Q: What surface does this antibody Fv cover on its target, a tetratricopeptide repeat protein from sulfur-oxidizing symbionts?

Target, possibly a single domain: MLKKMTLDELKAELNAINSSDNHTRKIEICTQILELIPEEAKDDKFKAFNDRGSTYANLGEYQKAINDYYQSIQ

Starting Fv: VH: EVQLVESGGVVVQPGGSLRLSCAASGFTIISYSTSWVRQAPGKGLEWVSLIFRYGDTTYYADSVKGRFTISRDNSKNSLYLQMSSLRAEDTALYYCASTYSVRTSGYSYRKDVWGKGTTVTVSS VL: DIQMTQSPSSLSASVGDRVTITCQASQVIDRWLNWYQQKPGKAPKLLIYDASNLYTGVPSRFSGSGSGTDFTFTISSLQPEDIATYYCQQDDYYPLTFGPGTKVDIK

Predicted structure:
Amino acid sequence: MLKKMTLDELKAELNAINSSDNHTRKIEICTQILELIPEEAKDDKFKAFNDRGSTYANLGEYQKAINDYYQSIQ
Amino acid sequence: EVQLVESGGVVVQPGGSLRLSCAASGFTIISYSTSWVRQAPGKGLEWVSLIFRYGDTTYYADSVKGRFTISRDNSKNSLYLQMSSLRAEDTALYYCASTYSVRTSGYSYRKDVWGKGTTVTVSS
Amino acid sequence: DIQMTQSPSSLSASVGDRVTITCQASQVIDRWLNWYQQKPGKAPKLLIYDASNLYTGVPSRFSGSGSGTDFTFTISSLQPEDIATYYCQQDDYYPLTFGPGTKVDIK
């Protein structure tokens, strides 16, 4: 059972854990942000995909990282 | 003029397999979270499965986990539910439902699109 | 999973009556509860989202309130076209869950 958070809560937690090595939580947060952002919020979309891509790269999930970096610039 | 149209519902035998389709028009399916919701005859609504925007996260109800797979084909603006190991209790009208949601501390916005459903009957 | 209950399971009322339906969640879901209307033979329609927000195009006689575990849906003046089954749905946790529904009829 996974709690849905508001966009404000998600952004706040991402900032709080950004320097941490909690990769699983970073992926969860970025994924939920992408679920909730308005389509026109390009800066939010870029940041969420970019942060998730970086986290996948740190985990050695390189294909997922590449896919996320690609999506961040769309 | 936004629309979802389900198809593929038929009569199948227990243990069988079936793929349902959900085609979107008037909007881009990848920008929405989309669910399958079913309703057995004379019964209430049951959420079955969901795929997030951008197609990389899925959820399933416990009653279908391991038997059903939700997927998306962005080039066809379509969503699918692959059903296997079907049981009598899977008999239902299956709806496709897309949601666009924004939820902040000071603002909420939601847009729903529902199809008319497609009927699956599991009977010997 | 979060269990949802509704009261009553069915009701009959006269045109013009105030109708109240309640919904309870098995744990705190803040204000993240939706109300759907389903008329016989039709797909569900969203009426109220996030406890109290009226969905676009929905008549103002429909309203919702509550937070936490206890929620109320009200039709201020029942109309013949409001014959339907009404479902609450929690929208705070995956998997999403519906209440069992409340059937509303005209006397």

A: The light chain mostly covers the lysine-rich N-terminus, M1 to T6. The heavy chain covers a helix bearing T31 and E35, the following loop through E39, and nearby F49 and R52, and also reaches L7 and D8. Binder residues carry H: or L: and are numbered sequentially along each chain; target residues have no prefix. All structures and binding effects here come from a prediction model, not from the laboratory.

Q: L:P95, in CDR-L3, has no steady target contact. What does L:P95D do?

A: It ranks better and becomes the parent sequence, the best design so far, on which further mutations are made. The aspartate makes no steady contact either. H:R53 gains a salt bridge with E39, but the contacts leave the cause unclear.

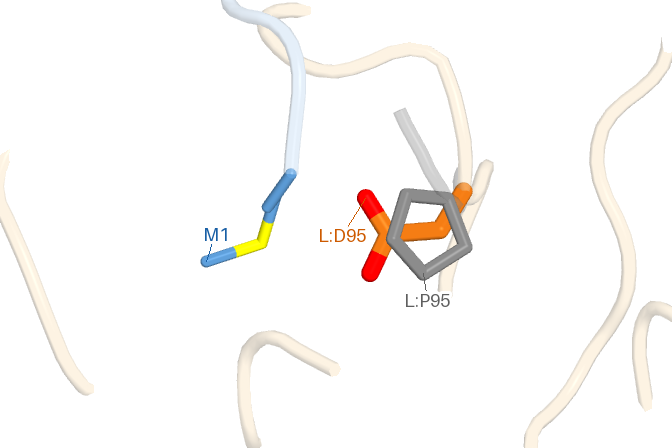
L:P95D near M1, with the old side chain gray, the new one orange and target residues blue. In every panel, a dashed line is a polar contact in that particular model; only those that persist from model to model count as bonds in the text.

Q: L:Y94 packs against L2 and K4 and shares a backbone hydrogen bond with L2. What about L:Y94L?

A: It comes out far behind in the prediction. The model cannot place the binder reliably, which hints that leucine is a poor stand-in for the aromatic ring.

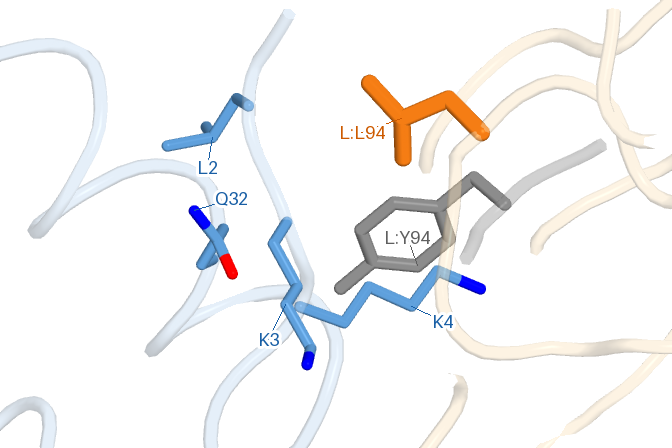
L:Y94L with target residues L2, K3, K4 and Q32.

Q: H:R53, in CDR-H2, hydrogen-bonds to the backbone of L34, E35 and I37 and pairs with E39. How does H:R53T fare?

A: It ranks worse. The binder shifts, and threonine keeps the bonds to L34 and E35 but loses I37 and E39, probably for lack of length and positive charge.

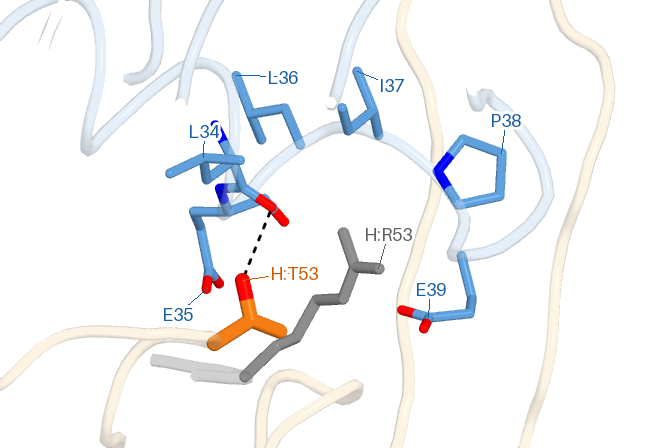
H:R53T beside target residues L34 to E39.

Q: Back at L:Y94, which rests on L2 and K4, what does L:Y94V do?

A: It is predicted to bind more weakly, though the drop is smaller than with leucine. Valine keeps the packing and backbone bond and adds M1, so the contacts do not explain the loss.

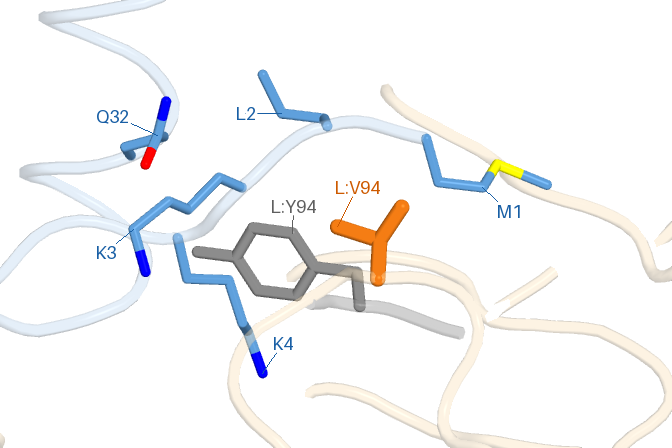
L:Y94V with target residues M1 to K4 and Q32.

Q: H:Y54 lies against L34 and F49 and hydrogen-bonds to E39. What happens with H:Y54E?

A: The design is far less likely to bind, by the model. Glutamate retains only L34, and the salt bridges from H:R53 to E39 and H:D56 to R52 disappear. Losing the ring against F49 and placing an acid near E39 may both hurt.

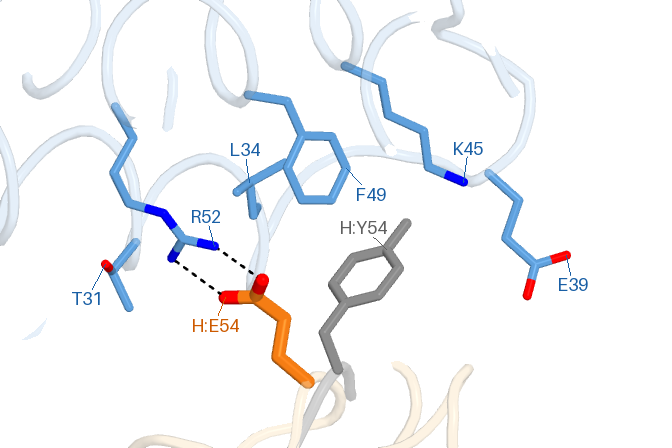
H:Y54E with target residues including L34, E39, F49 and R52.

Q: H:F52 sits on T31, Q32 and E35. What about H:F52R?

A: It ranks far worse, and no dependable binding mode emerges. Despite the acids nearby, arginine apparently cannot make up for the ring's packing in this parent sequence.

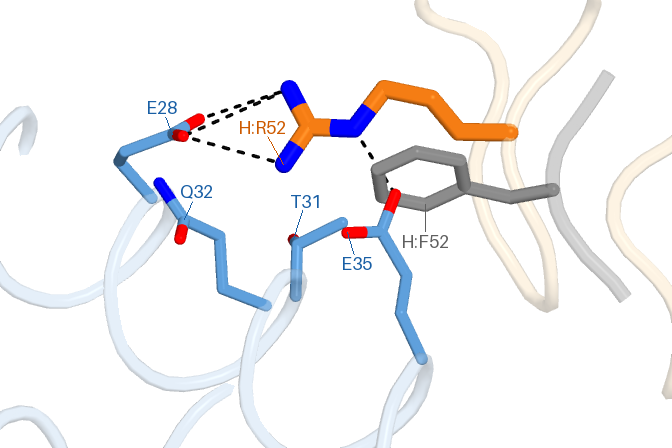
H:F52R with target residues E28, T31, Q32 and E35.

Q: And H:T34S/F52R, which changes that same ring along with a CDR-H1 threonine lacking steady target contact?

A: The pair is predicted to be strongly deleterious. H:S34 stays off the target, while H:R52 forms salt bridges with E28 and E35. However, H:R53 and H:D56 lose theirs, which may outweigh the gain.

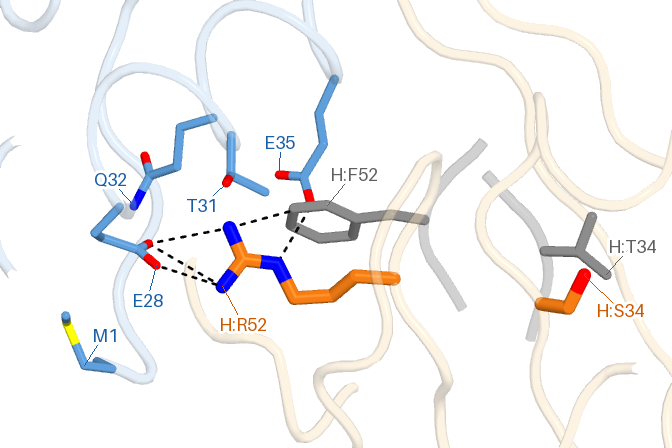
H:T34S/F52R with target residues including E28, T31 and E35.

Q: H:T57 grazes T31, and L:Y93 packs against L2 and K3. What does H:T57Y/L:Y93W do?

A: It is predicted to be neutral, so the parent sequence stays. H:Y57 reaches L2, and L:W93 adds M1 to the old contacts. The extra bulk seems tolerated without paying off.

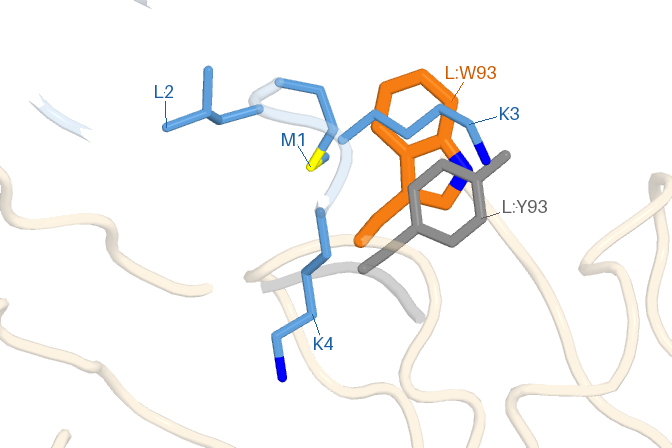
L:Y93W beside target residues M1 to K4.

Q: What if that tyrosine on L2 and K3 is changed by L:Y93P?

A: The design comes out far behind in the prediction. Proline touches only L2, and its neighbors L:D92 and L:Y94 lose their backbone bonds to K4 and L2. Its rigid ring probably distorts the loop's pairing with the N-terminus.

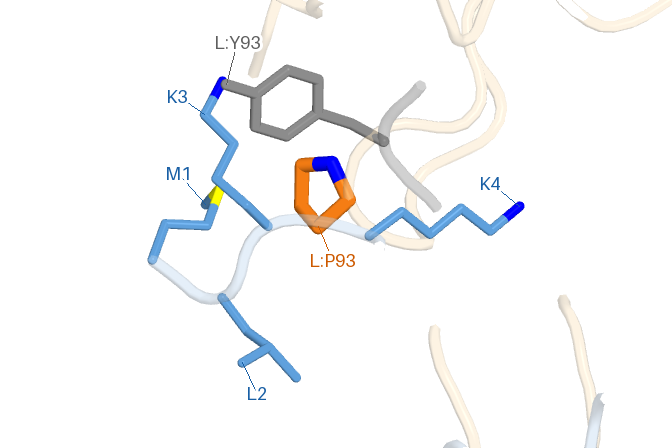
L:Y93P beside target residues M1 to K4.

Q: H:R53 holds E39 and the backbone leading up to it. How does H:R53N fare?

A: It ranks far worse, with the binder's placement left uncertain. Like threonine, asparagine is short and neutral, suggesting that polarity alone cannot replace arginine's reach and charge.

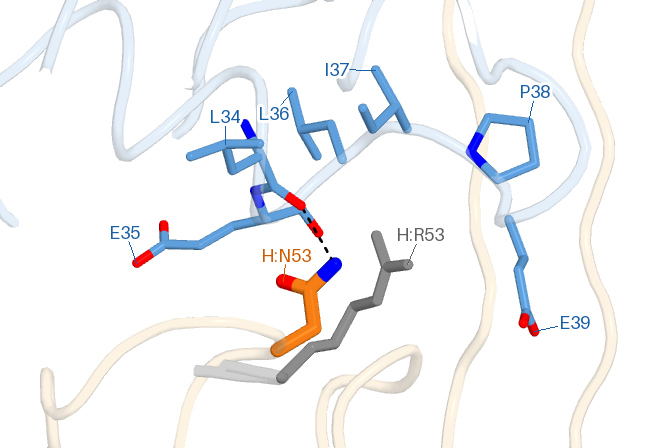
H:R53N beside target residues L34 to E39.

Q: H:S33 hydrogen-bonds to E35, and H:Y54 contacts L34, F49 and E39. What about H:S33N/Y54S?

A: Binding is predicted to be much weaker, and the model settles on no reliable complex. Loss of the ring would fit the H:Y54E result, but either mutation could be responsible.

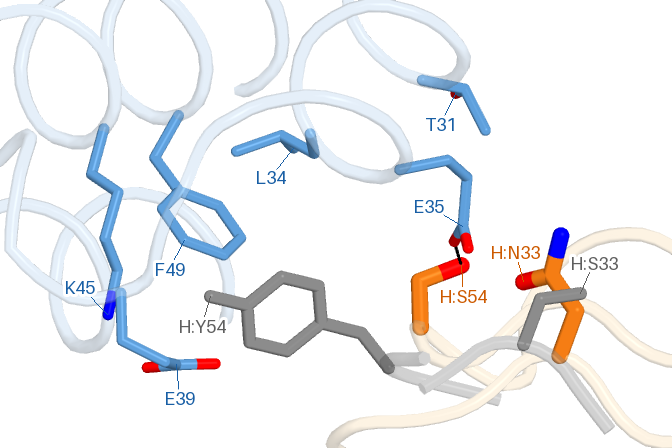
H:S33N/Y54S with target residues including L34, E35, E39 and F49.

Q: H:I30 and H:S31 only brush E39, and H:S105 now has no steady contact. What does H:I30Y/S31R/S105T do?

A: It comes out ahead in the prediction, and all three mutations join the parent sequence. H:Y30 hydrogen-bonds to N67, H:R31 forms a salt bridge with E39, and H:T105 still makes no lasting contact. Longer CDR-H1 side chains plausibly help by reaching more of the target, though no mutation is isolated.

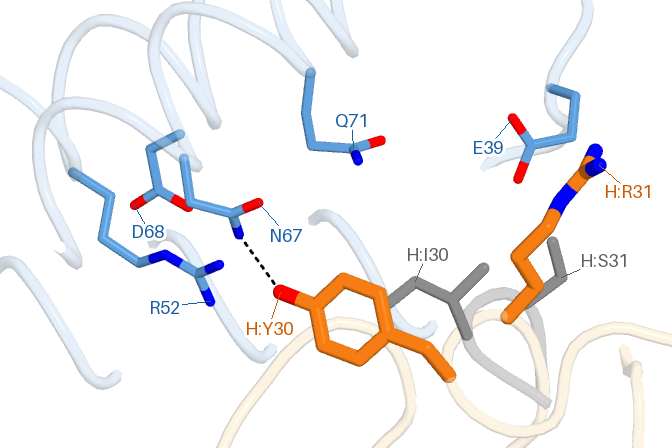
H:I30Y/S31R with target residues including E39, N67 and Q71, the old binder overlaid on the new pose.

Q: H:F52 still covers T31, Q32 and E35, while H:G55 skims T31 and R52. What about H:F52R/G55S?

A: This design is predicted to bind more tightly and becomes the parent sequence. H:R52 pairs with E28 and E35, H:S55 just brushes T31, and L:Y94 gains a hydrogen bond to E35 as H:S33 loses one. Arginine made the same salt bridges in a design that ranked far worse, so its value probably depends on H:S55, the preceding mutations, or both.

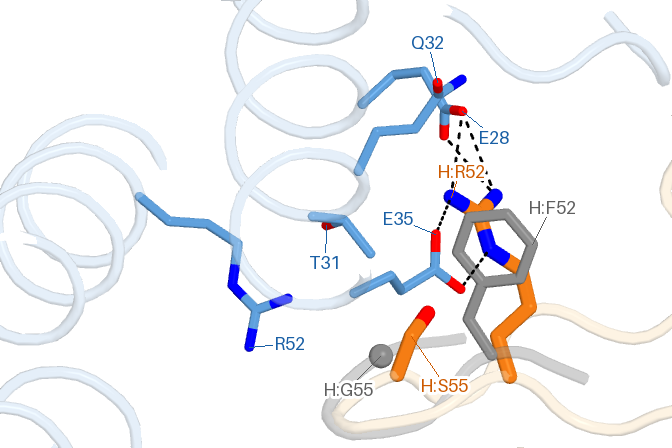
H:F52R/G55S with target residues E28, T31, Q32, E35 and R52.

Q: In CDR-H3, H:Y100 packs on E39 and bonds to its backbone. H:R103 packs on L36, shares a backbone bond with it, and lies near the like-charged K4. What does H:Y100A/R103F do?

A: It ranks far worse. Alanine loses E39, phenylalanine hardly meets L36, and neighboring residues let go of I37 and L7. The loop appears to loosen, through either mutation or both.

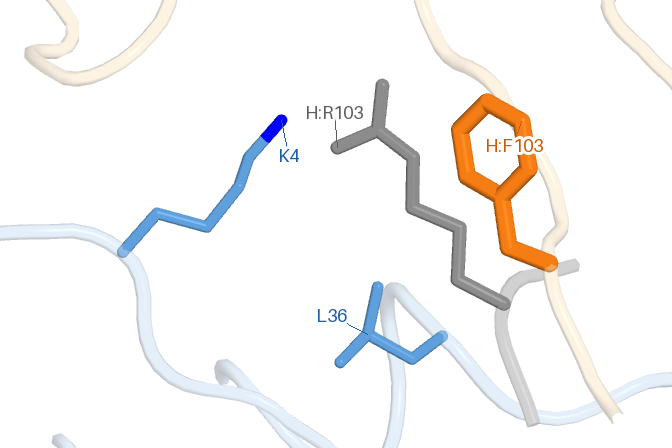
H:R103F with target residues K4 and L36.

Q: And H:R103Y alone, at that position beside L36 and K4?

A: It too is predicted to be strongly deleterious. Tyrosine keeps the backbone bond to L36 but not the packing, and L:Y94 loses its backbone bond to L2. Arginine's flexible chain may fit here better than a ring, despite the charge on K4.

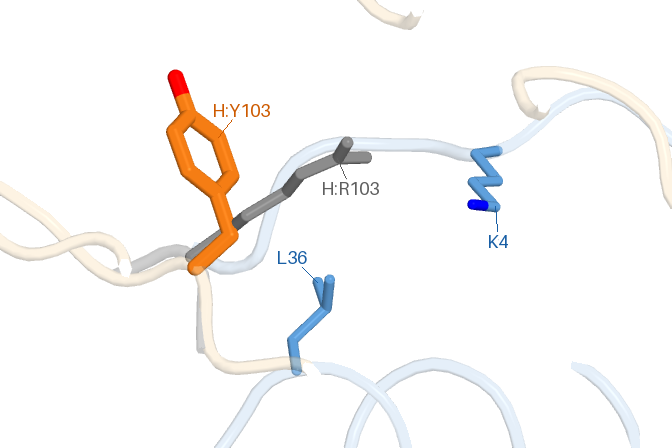
H:R103Y with target residues K4 and L36.

Q: H:S101 makes only glancing contact with E35 and L36. What about H:S101G?

A: The design is much less likely to bind, by the model. Glycine's contacts are just as faint, but H:V102 leaves I37, and H:Y59 and L:Y94 lose contacts with L2. Serine may help hold CDR-H3 in a shape that glycine makes too flexible.

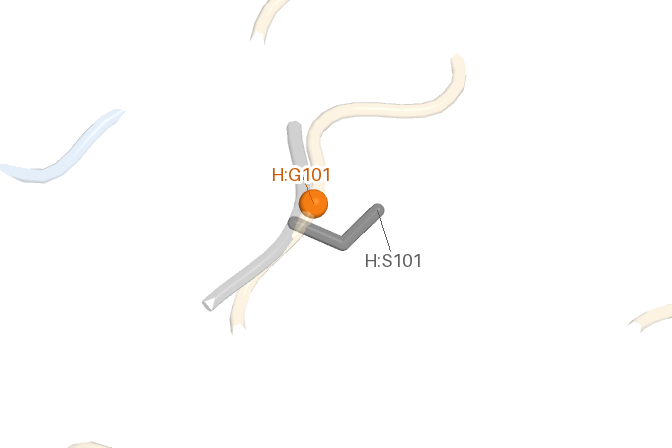
Close-up of H:S101G, with no target residue near enough to be drawn.

Q: L:Y93 still rests on L2 and K3. How does L:Y93P fare in the current parent sequence?

A: Again it ranks far worse. Proline contacts L2 and K4, while L:D92 loses its salt bridge with K3 and its backbone bond to K4. That bond breaks in both backgrounds, pointing to a disturbed loop backbone.

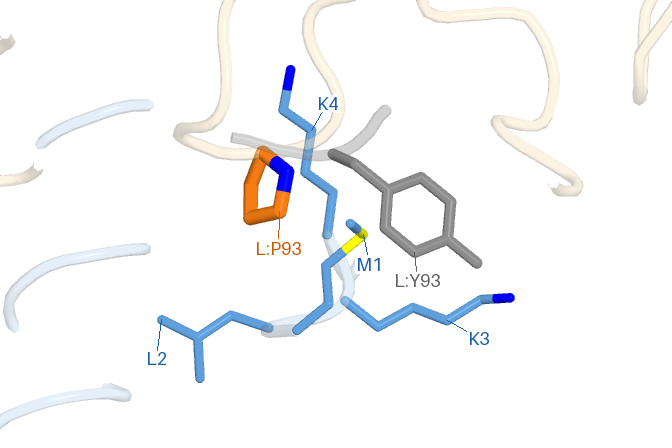
L:Y93P in the updated parent sequence, beside target residues M1 to K4.

Q: L:D92 itself has that salt bridge with K3 and backbone bond to K4. What does L:D92T do?

A: It is predicted to be beneficial and is kept. Threonine gives up the salt bridge but packs against K3 and preserves the backbone bond, while L:W32 settles onto K4, M5 and T6. With L:D30 also pairing with K3, closer packing may be worth more than a second acid.

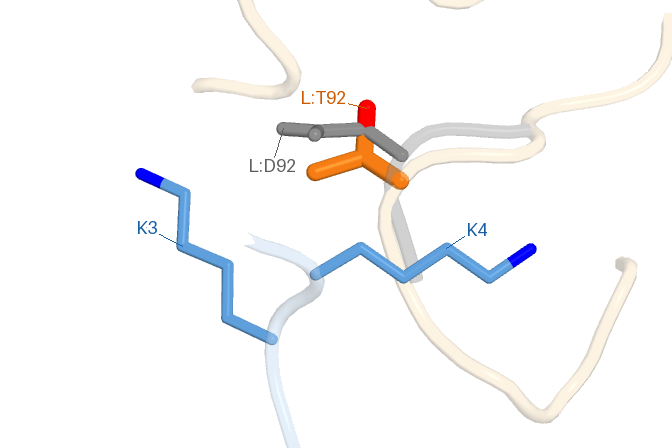
L:D92T with target residues K3 and K4.

Q: Which design is best overall?

A: That one, combining H:I30Y/S31R/F52R/G55S/S105T with L:D92T/P95D. It ranks far better than the start, and its interface is predicted with confidence.

Its sequence: VH: EVQLVESGGVVVQPGGSLRLSCAASGFTIYRYSTSWVRQAPGKGLEWVSLIRRYSDTTYYADSVKGRFTISRDNSKNSLYLQMSSLRAEDTALYYCASTYSVRTTGYSYRKDVWGKGTTVTVSS VL: DIQMTQSPSSLSASVGDRVTITCQASQVIDRWLNWYQQKPGKAPKLLIYDASNLYTGVPSRFSGSGSGTDFTFTISSLQPEDIATYYCQQDTYYDLTFGPGTKVDIK

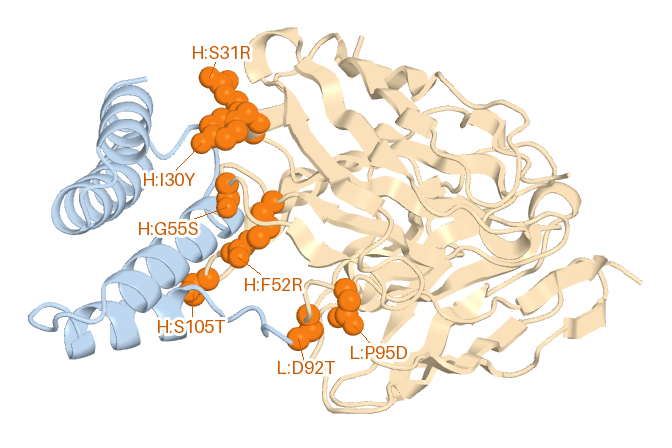
The whole final complex, with the target pale blue, the binder pale orange and side chains that differ from the start as orange spheres.

Q: What does this target want from a binder?

A: On the acidic helix and loop, the predictions favor long, positive side chains: H:R53 for E39 and the nearby backbone and, in the right background, H:R52 for E28 and E35. They favor tyrosines at H:Y54, against F49 and E39, and at H:Y100, against E39, although the latter is never changed alone. CDR-H3 does best retaining H:S101 and H:R103, with the arginine lying against L36.

At the N-terminus, they favor acids at L:D30 and L:D91 facing K3 and K4, a backbone bond from L:T92 to K4, and aromatic packing from L:W32, L:Y93 and L:Y94.

They argue against short side chains replacing H:R53, an acid replacing H:Y54, glycine replacing H:S101, rings replacing H:R103, proline replacing L:Y93, and leucine or valine replacing L:Y94.